Fitting a Nanobody to a Bacterial Acetyltransferase

A surface that mixes charged side chains, exposed backbone and small hydrophobic patches poses a double problem: a binder must cover the nonpolar atoms while replacing the water it strips from the polar ones. The site on this bacterial acetyltransferase was such a surface, made mostly of loops and strands. All structures and binding outcomes described here were computed predictions, not measurements.

Target sequence: MDDAEIIIGNNVMFAPNVTISTAGHPVHPDLRHTQQQFSLPVIIEDGVWLGSGVIINPGVTIGKNSVIGAGSVVNRSIPPNVVAAGVPCRVLRDITDEDKNKYQIYTGQ

Starting nanobody: QVQLQESGGGLVQAGGSLRLSCAASGSTSGINYMGWYRQAPGKQREFVAISDGVQNTYAGSVKGRFTISRDNAKNTVYLQMNSLEPEDTAVYYCNVGVRGKTYWGQGTQVTVSA

Predicted structure:
């Protein structure tokens, strides 16, 4: 059995306790009871921010610059440039210029 | 390294339909997802639909009217757009993720007249 890769792009930010899985078992008991296992890659593109406690399932790609809300279970691929969250994780909205104005930004210079 | 060619845009009356196509070529081994975004005049680019080969996801504004599909043998993604409204007028961009990199097409214009 080949282990699948985890590919992480540049400038990816991980909050604490992010879990990434590349392996699993079939849902159907006839396959699972014969010890069947699958392995699927996980890809996290450039600039993604993963919130605390995010869980990423096998075979998921998270698109460039997207933000995954804390505590989410990502069971499907997420398009670029969105905010997504939940259990299961769903796209909530696009990232827009309005997001530039939501917080006081500290650079630590 | 990956080239994207959109087609199928044009002028259509409200209530009509169009089918967009996007063919990926070049270093296309390992396509992770294919999808569509759009940018209307004076607005920022927004998500429309994405397919990772297992599941499809749609923006709320197009769900039920637009359908994404893929032909993996041709590395081509389609967007069937039904019940078009003037608010759907935009440049539609193909978007493809390959091995952790994101690629964008040049766009195809869709204009929906009243």
């Amino acid at each position: 059995m080949d282990d699948a890769e985890i590919i992480i792009g540049n400038n990816v930010m991980f909050a604490p306790n992010v879990t990434i899985s590349t392996a699993g078992h079939p849902v159907h008991p006839d396959l699972r009871h014969t010890q069947q296992q699958f392995s699927l890659p996980v890809i996290i593109e450039d600039g993604v921010w993963l919130g605390s406690g995010v869980i990423i399932n096998p075979g998921v790609t998270i698109g460039k610059n997207s933000v995954i809300g804390a505590g989410s279970v990502v069971n499907r691929s997420i398009p670029p440039n969105v905010v997504a969250a939940g259990v299961p994780c769903r796209v909530l909205r696009d990232i827009t210029d309005e997001d530039k104005n939501k917080y006081q930004i500290y650079t630590g210079q | 390294q990956v080239q994207l060619q959109e087609s199928g845009g044009g002028l259509v009356q409200a209530g009509g339909s169009l089918r967009l196509s996007c063919a990926a070529s070049g270093s296309t081994s390992g396509i992770n997802y294919m999808g569509w975004y759009r940018q209307a005049p004076g607005k920022q680019r927004e998500f429309v639909a994405i397919s990772d080969g297992v599941q499809n996801t749609y923006a709320g504004s197009v769900k039920g009217r637009f359908t994404i599909s893929r032909d993996n043998a041709k590395n081509t993604v389609y967007l069937q757009m039904n019940s078009l409204e003037p608010e759907d007028t935009a440049v539609y961009y193909c978007n493809v993720g390959v091995r952790g990199k994101t690629y964008w097409g040049q766009g195809t214009q869709v204009t929906v007249s009243a």

Residues are numbered sequentially along each chain, not by an antibody scheme. In the starting model, binder Tyr33 hydrogen-bonded to target Glu45, while binder Tyr37, Phe47 and Ile50 gathered around target Pro79 and Pro80. Binder Asp52 and Gln55 hydrogen-bonded to target Ser77 and Arg76, respectively. A script chose substitutions, making each variant from the best design so far, called the template.

1. According to the prediction, T57E with T102S made the binder better at holding the target. In CDR2, Thr57 had only grazed target Arg76 and Val91, whereas the longer Glu57 lay against Val91 and hydrogen-bonded to its backbone. In CDR3, Ser102 gave up threonine's hydrogen bond to target Glu45 and its contact with target Lys64. The new backbone bond may have outweighed these losses, although neither substitution was tested alone. This variant became the template.

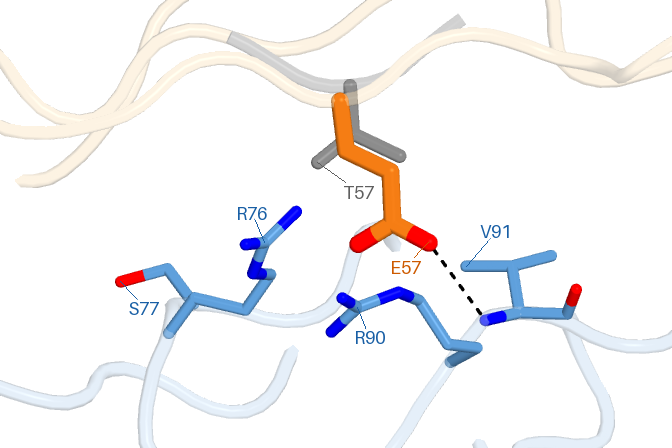
T57E beside target Arg76, Arg90 and Val91, with the old side chain gray, the new one orange and target residues blue. Throughout, dashed lines are the polar contacts of just the one model drawn; the text goes by what most predictions agree on, which may be fewer bonds.

2. Consider N32Y, Y33R and D52W, which together hurt predicted binding. In CDR1, Tyr32 added a hydrogen bond to target Glu45, and Arg33 replaced tyrosine's hydrogen bond to that residue with a salt bridge. In CDR2, Trp52 traded aspartate's hydrogen bonds to target Ser77 for broader packing. The binder shifted, and its Phe47 lost hold of target Val91 and Asp94, suggesting that local gains came at the expense of overall fit. The template was retained.

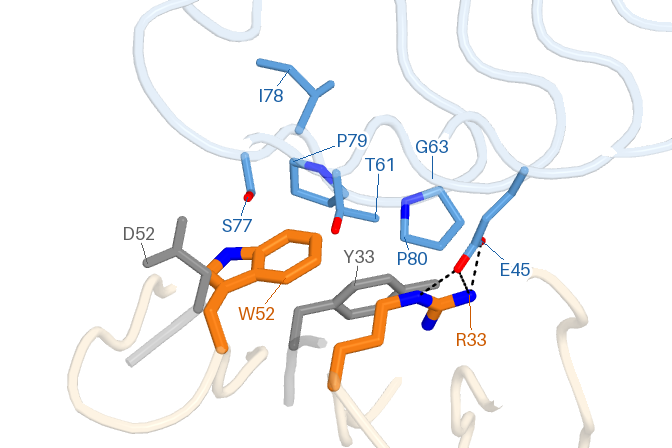
D52W and Y33R with target Glu45, Thr61 and Ser77 through Pro80.

3. G100N against the template was a tie in predicted binding. Gly100 in CDR3 had skimmed target Ile43 and Glu45, and asparagine added only glancing contacts with target Ile7 and Asp46. A new backbone hydrogen bond from binder Asn56 to target Arg76 brought no evident benefit, and glycine stayed.

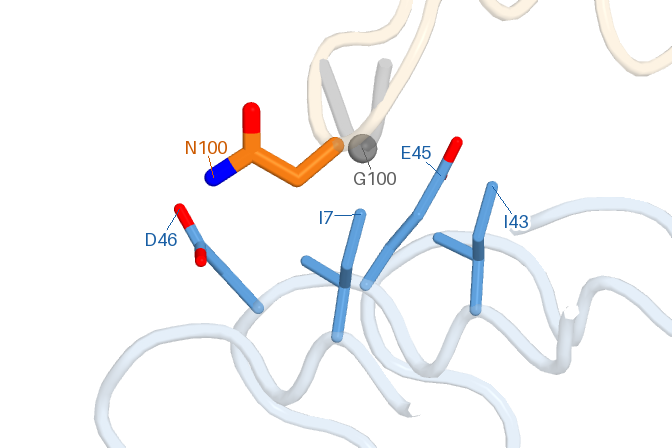
G100N near target Ile7, Ile43, Glu45 and Asp46.

4. With D52G, N56H and G100P swapped in, the nanobody ended up a far weaker predicted binder. It could not be placed reliably, so its new contacts were unknown. Glycine removed the side chain that had bonded to target Ser77, while proline restricted the CDR3 backbone, and either might have been costly. Binder Asn56 had only brushed target Arg76. The variant was discarded.

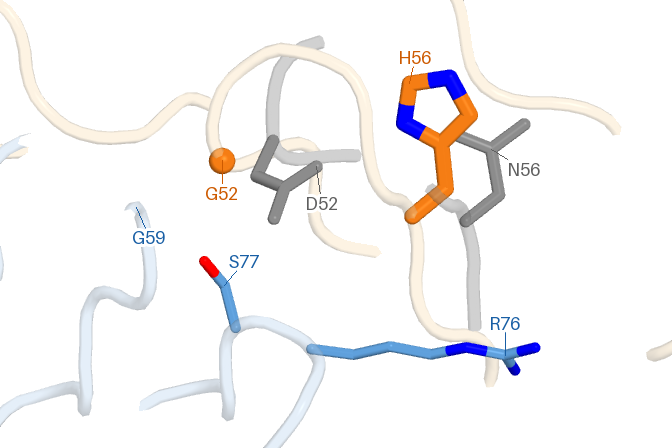
D52G and N56H with target Gly59, Arg76 and Ser77.

5. Under S29F, E57D and S102T, modelled binding was essentially unaffected. Binder position 29, in CDR1, made no lasting contact before or after. The shorter Asp57 kept the hydrogen bond to the backbone of target Val91 but lost the packing, while Thr102 regained its bond to target Glu45. Small gains and losses may have cancelled, and the template stood.

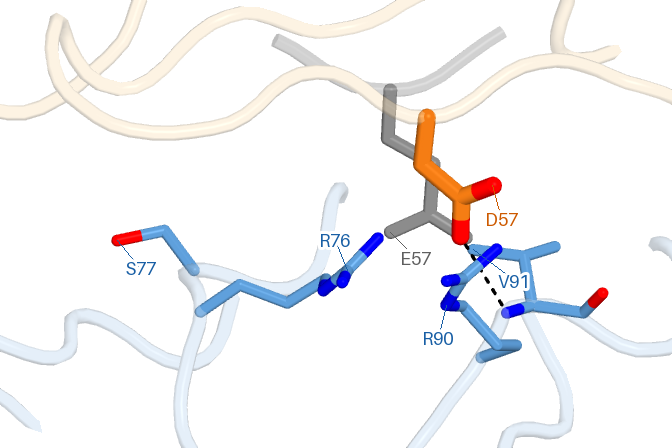
E57D beside target Arg76, Ser77, Arg90 and Val91.

6. The prediction was that Y33F, I50Y and S102L made the binder far worse at holding the target. It adopted a different pose, with Tyr50 against target Pro79 and Val91, and Leu102 against target Thr61 and Pro80. Binder Phe33 left target Glu45 for the stretch from Ser77 to Pro79. Losing the tyrosine hydroxyl may have released an anchor, although the two enlarged side chains could also have forced the move. None was kept.

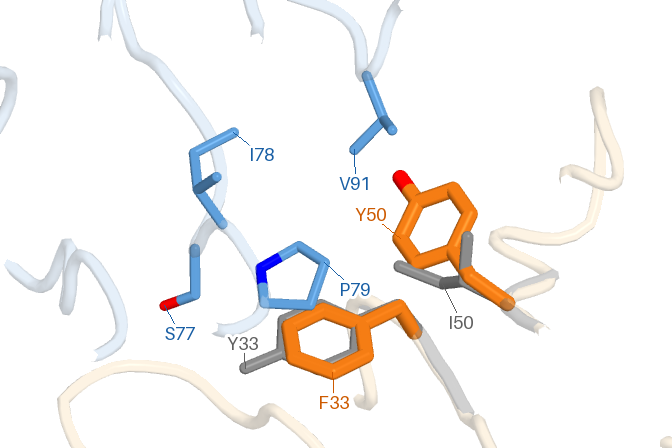
Y33F and I50Y with target Ser77, Ile78, Pro79 and Val91, the old binder superimposed on the variant's pose.

7. Next came Q55N, which helped predicted binding. Gln55 in CDR2 had hydrogen-bonded to target Arg76 and the backbone of target Asn75. Asparagine, one methylene shorter, lost both bonds and simply rested against that arginine. The contacts did not explain the gain, though a shorter side chain generally has less freedom to lose on binding. This variant became the template.

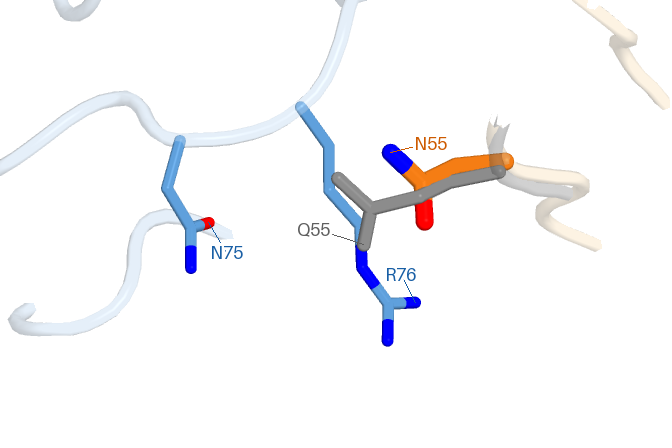
Q55N beside target Asn75 and Arg76.

8. When Y33R, N95F and K101H were set against the template, the predicted advantage went heavily to the template. The variant had no dependable pose. Binder Tyr33 and Asn95 had both lain against target Pro80, whereas binder Lys101 hardly reached target Glu45. Disturbed packing around the proline was a plausible cause, but no substitution could be blamed individually.

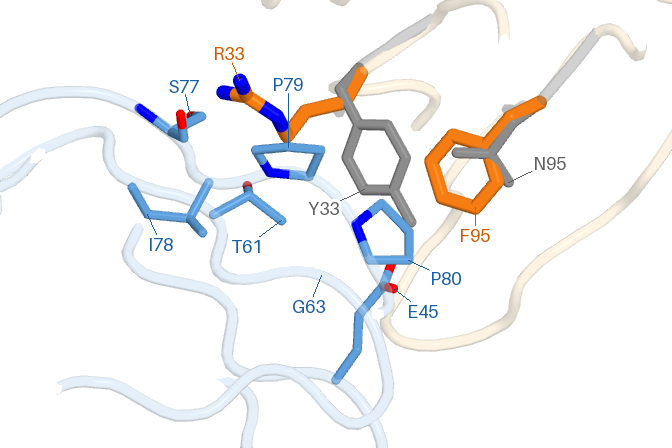
Y33R and N95F superimposed on the template's pose, with target Glu45, Thr61, Pro79 and Pro80.

9. Swapping in Y33A alone gave a far weaker predicted binder, with no trustworthy placement, and it was rejected. Alanine removed both the hydroxyl that had bonded to target Glu45 and the ring that had covered target Thr61 and Pro80. This single substitution showed how heavily the modelled interface depended on the tyrosine.

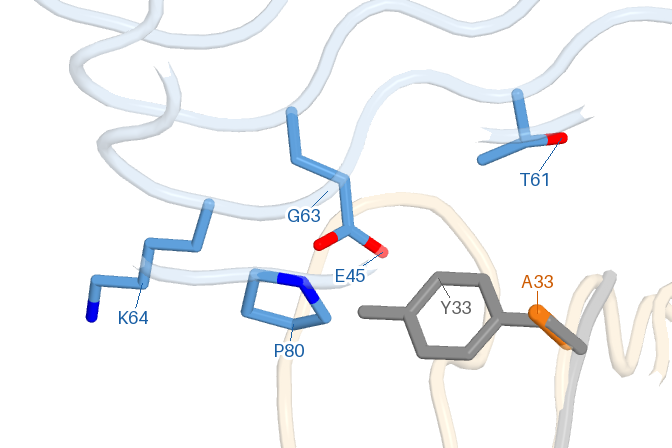
Y33A superimposed on the template's pose, with target Glu45, Thr61 and Pro80.

10. Under N32Q, I50R and D52S, computed binding was far worse, and no clear pose emerged. In the template, Asn32 had rested on target Ile43 and Thr61, Ile50 had covered target Pro79, and Asp52 had bonded to target Ser77. Putting a charge against the proline or shortening the serine's partner could each have been responsible. All three were dropped.

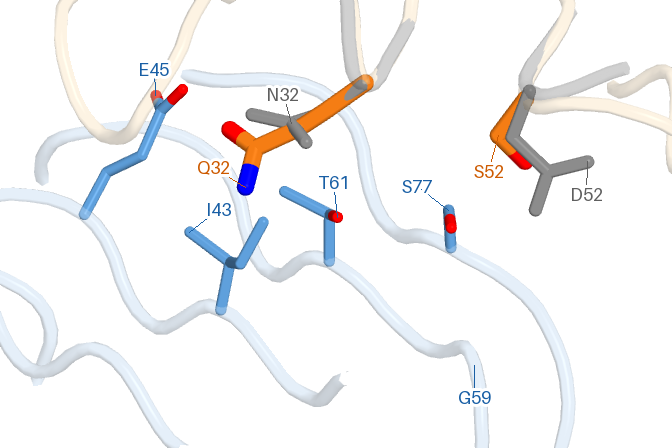
N32Q and D52S superimposed on the template's pose, with target Ile43, Thr61 and Ser77.

11. As modelled, D52G, R99Q and G100W left the binder far less able to hold the target, and its position was uncertain. Arg99 and Gly100 in CDR3 had made only marginal contacts, with target Glu5 and Ile7 and with target Ile43 and Glu45, respectively. Losing the aspartate that bonded to target Ser77 was again a possible cause, as was crowding by tryptophan. The template remained.

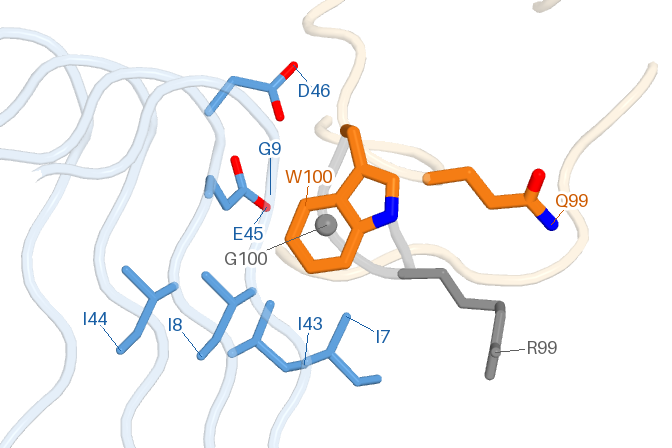
G100W and R99Q near target Ile7, Ile43, Glu45 and Asp46.

12. Now take Y33M, which severely hurt predicted binding and was not kept. No reliable complex was obtained. Methionine offered hydrophobic bulk for target Thr61 and Pro80, but neither a flat ring nor a hydrogen-bond donor for target Glu45. Bulk alone was apparently insufficient.

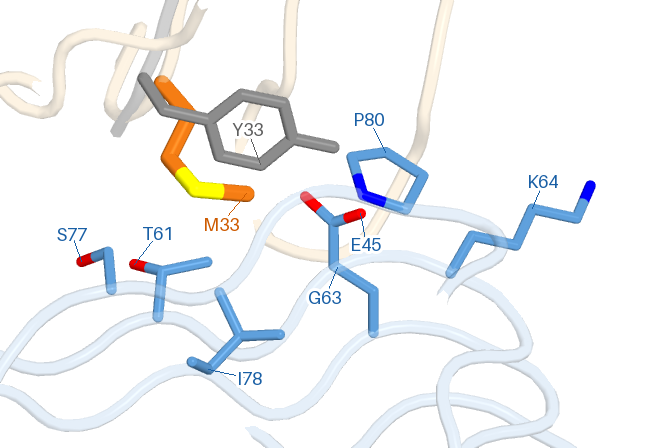
Y33M with target Glu45, Thr61, Gly63 and Pro80.

13. N32R with Y33E, compared with the template, left the template far ahead in predicted binding. The variant's placement was unresolved. In the old pose, binder Glu33 would have faced target Glu45, replacing a hydrogen bond with probable repulsion. The long Arg32 might also have fitted poorly where asparagine had met target Ile43 and Thr61.

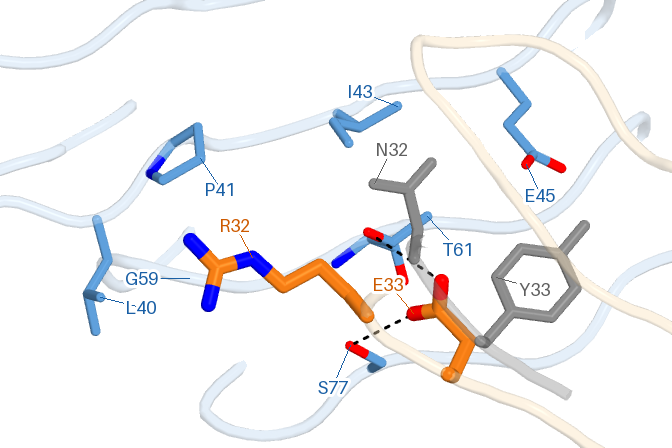
Y33E and N32R with target Ile43, Glu45, Thr61 and Ser77.

14. With K101R and S102A introduced, the nanobody became a far weaker predicted binder, lacking a credible pose, and was set aside. Both original CDR3 residues had merely grazed target Glu45, with Ser102 also near target Lys64 and Pro80. Such slight contacts did not account for so large a loss.

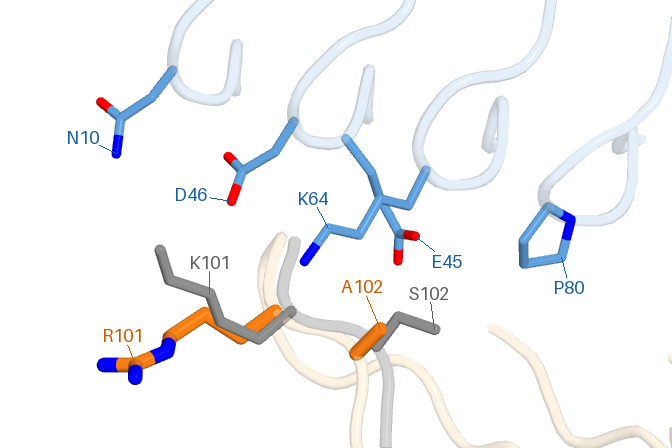
K101R and S102A near target Glu45, Asp46, Lys64 and Pro80.

15. Under S29F, V54T and N56P, predicted binding was better. Binder Phe29 made no persistent contact, and Thr54 just reached target Arg76. The backbones of binder Pro56 and Asn55 now both hydrogen-bonded to that arginine, although Asn55 no longer packed against it. Framework Trp104 also gained contact with target Pro80. Proline may have held CDR2 with its carbonyls facing the arginine, but its effect was not isolated. All three substitutions entered the template.

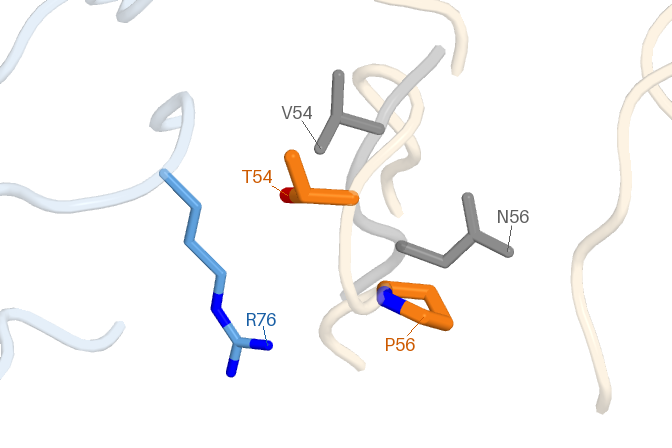
N56P and V54T beside target Arg76.

16. According to the prediction, G100T made the binder far worse at holding the target, so glycine stayed. Threonine extended glycine's faint contacts with target Ile43 and Glu45 to Ile7 and Asp46, just as the tolerated asparagine had. The contacts therefore offered no explanation. Possibly CDR3 needed a backbone conformation open to glycine and asparagine but unfavorable for a β-branched residue.

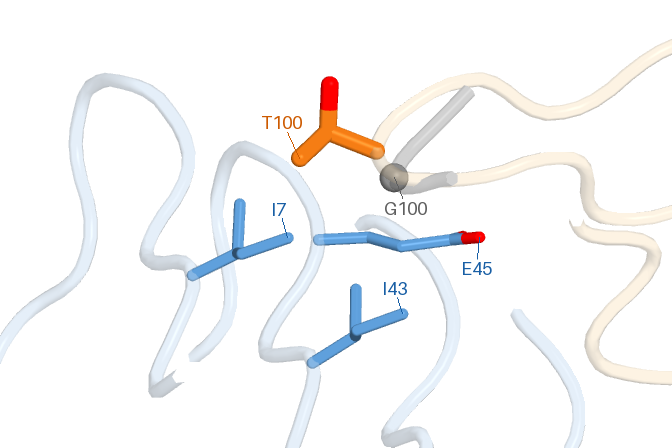
G100T near target Ile7, Ile43 and Glu45.

The best design was variant 15, which carried S29F, V54T, Q55N, N56P, T57E and T102S. It was predicted to bind far better than the starting nanobody, and its interface was modelled with confidence.

Final sequence: QVQLQESGGGLVQAGGSLRLSCAASGSTFGINYMGWYRQAPGKQREFVAISDGTNPEYAGSVKGRFTISRDNAKNTVYLQMNSLEPEDTAVYYCNVGVRGKSYWGQGTQVTVSA

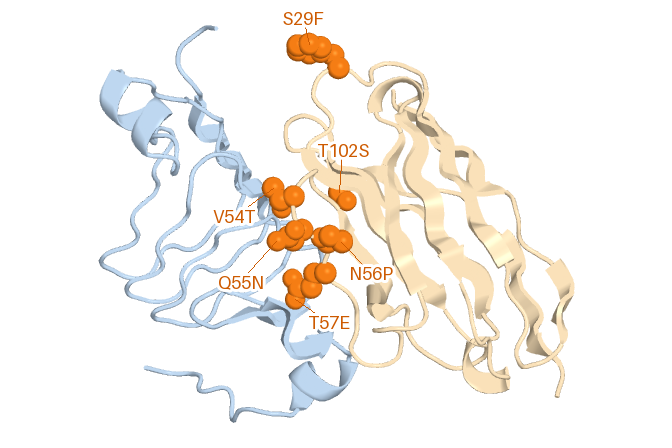
The whole final complex, with the target pale blue, the binder pale orange and side chains that differ from the start as orange spheres.

The predictions favored a binder with tyrosine at position 33, its hydroxyl bonded to target Glu45 and its ring against target Thr61 and Pro80. Aromatic or aliphatic side chains at binder positions 37, 47, 50 and 104 covered the target's Pro79 and Pro80, while binder Gln44 bonded to target Asp97, although none of these was varied alone. In CDR2, the favored arrangement had Asp52 bonded to target Ser77, and Asn55 and Pro56 presenting backbone to target Arg76. An acidic residue at binder position 57 reached the backbone of target Val91, and in the final model this glutamate also formed a salt bridge with target Arg76.

The predictions argued most directly against replacing binder Tyr33 or putting threonine at binder position 100. Changes to binder Asn32, Ile50 and Asp52, and the pairing of K101R with S102A, also fared poorly, but were seen only in combinations. Extra contacts were no guarantee of better predicted binding, particularly when the binder moved to make them.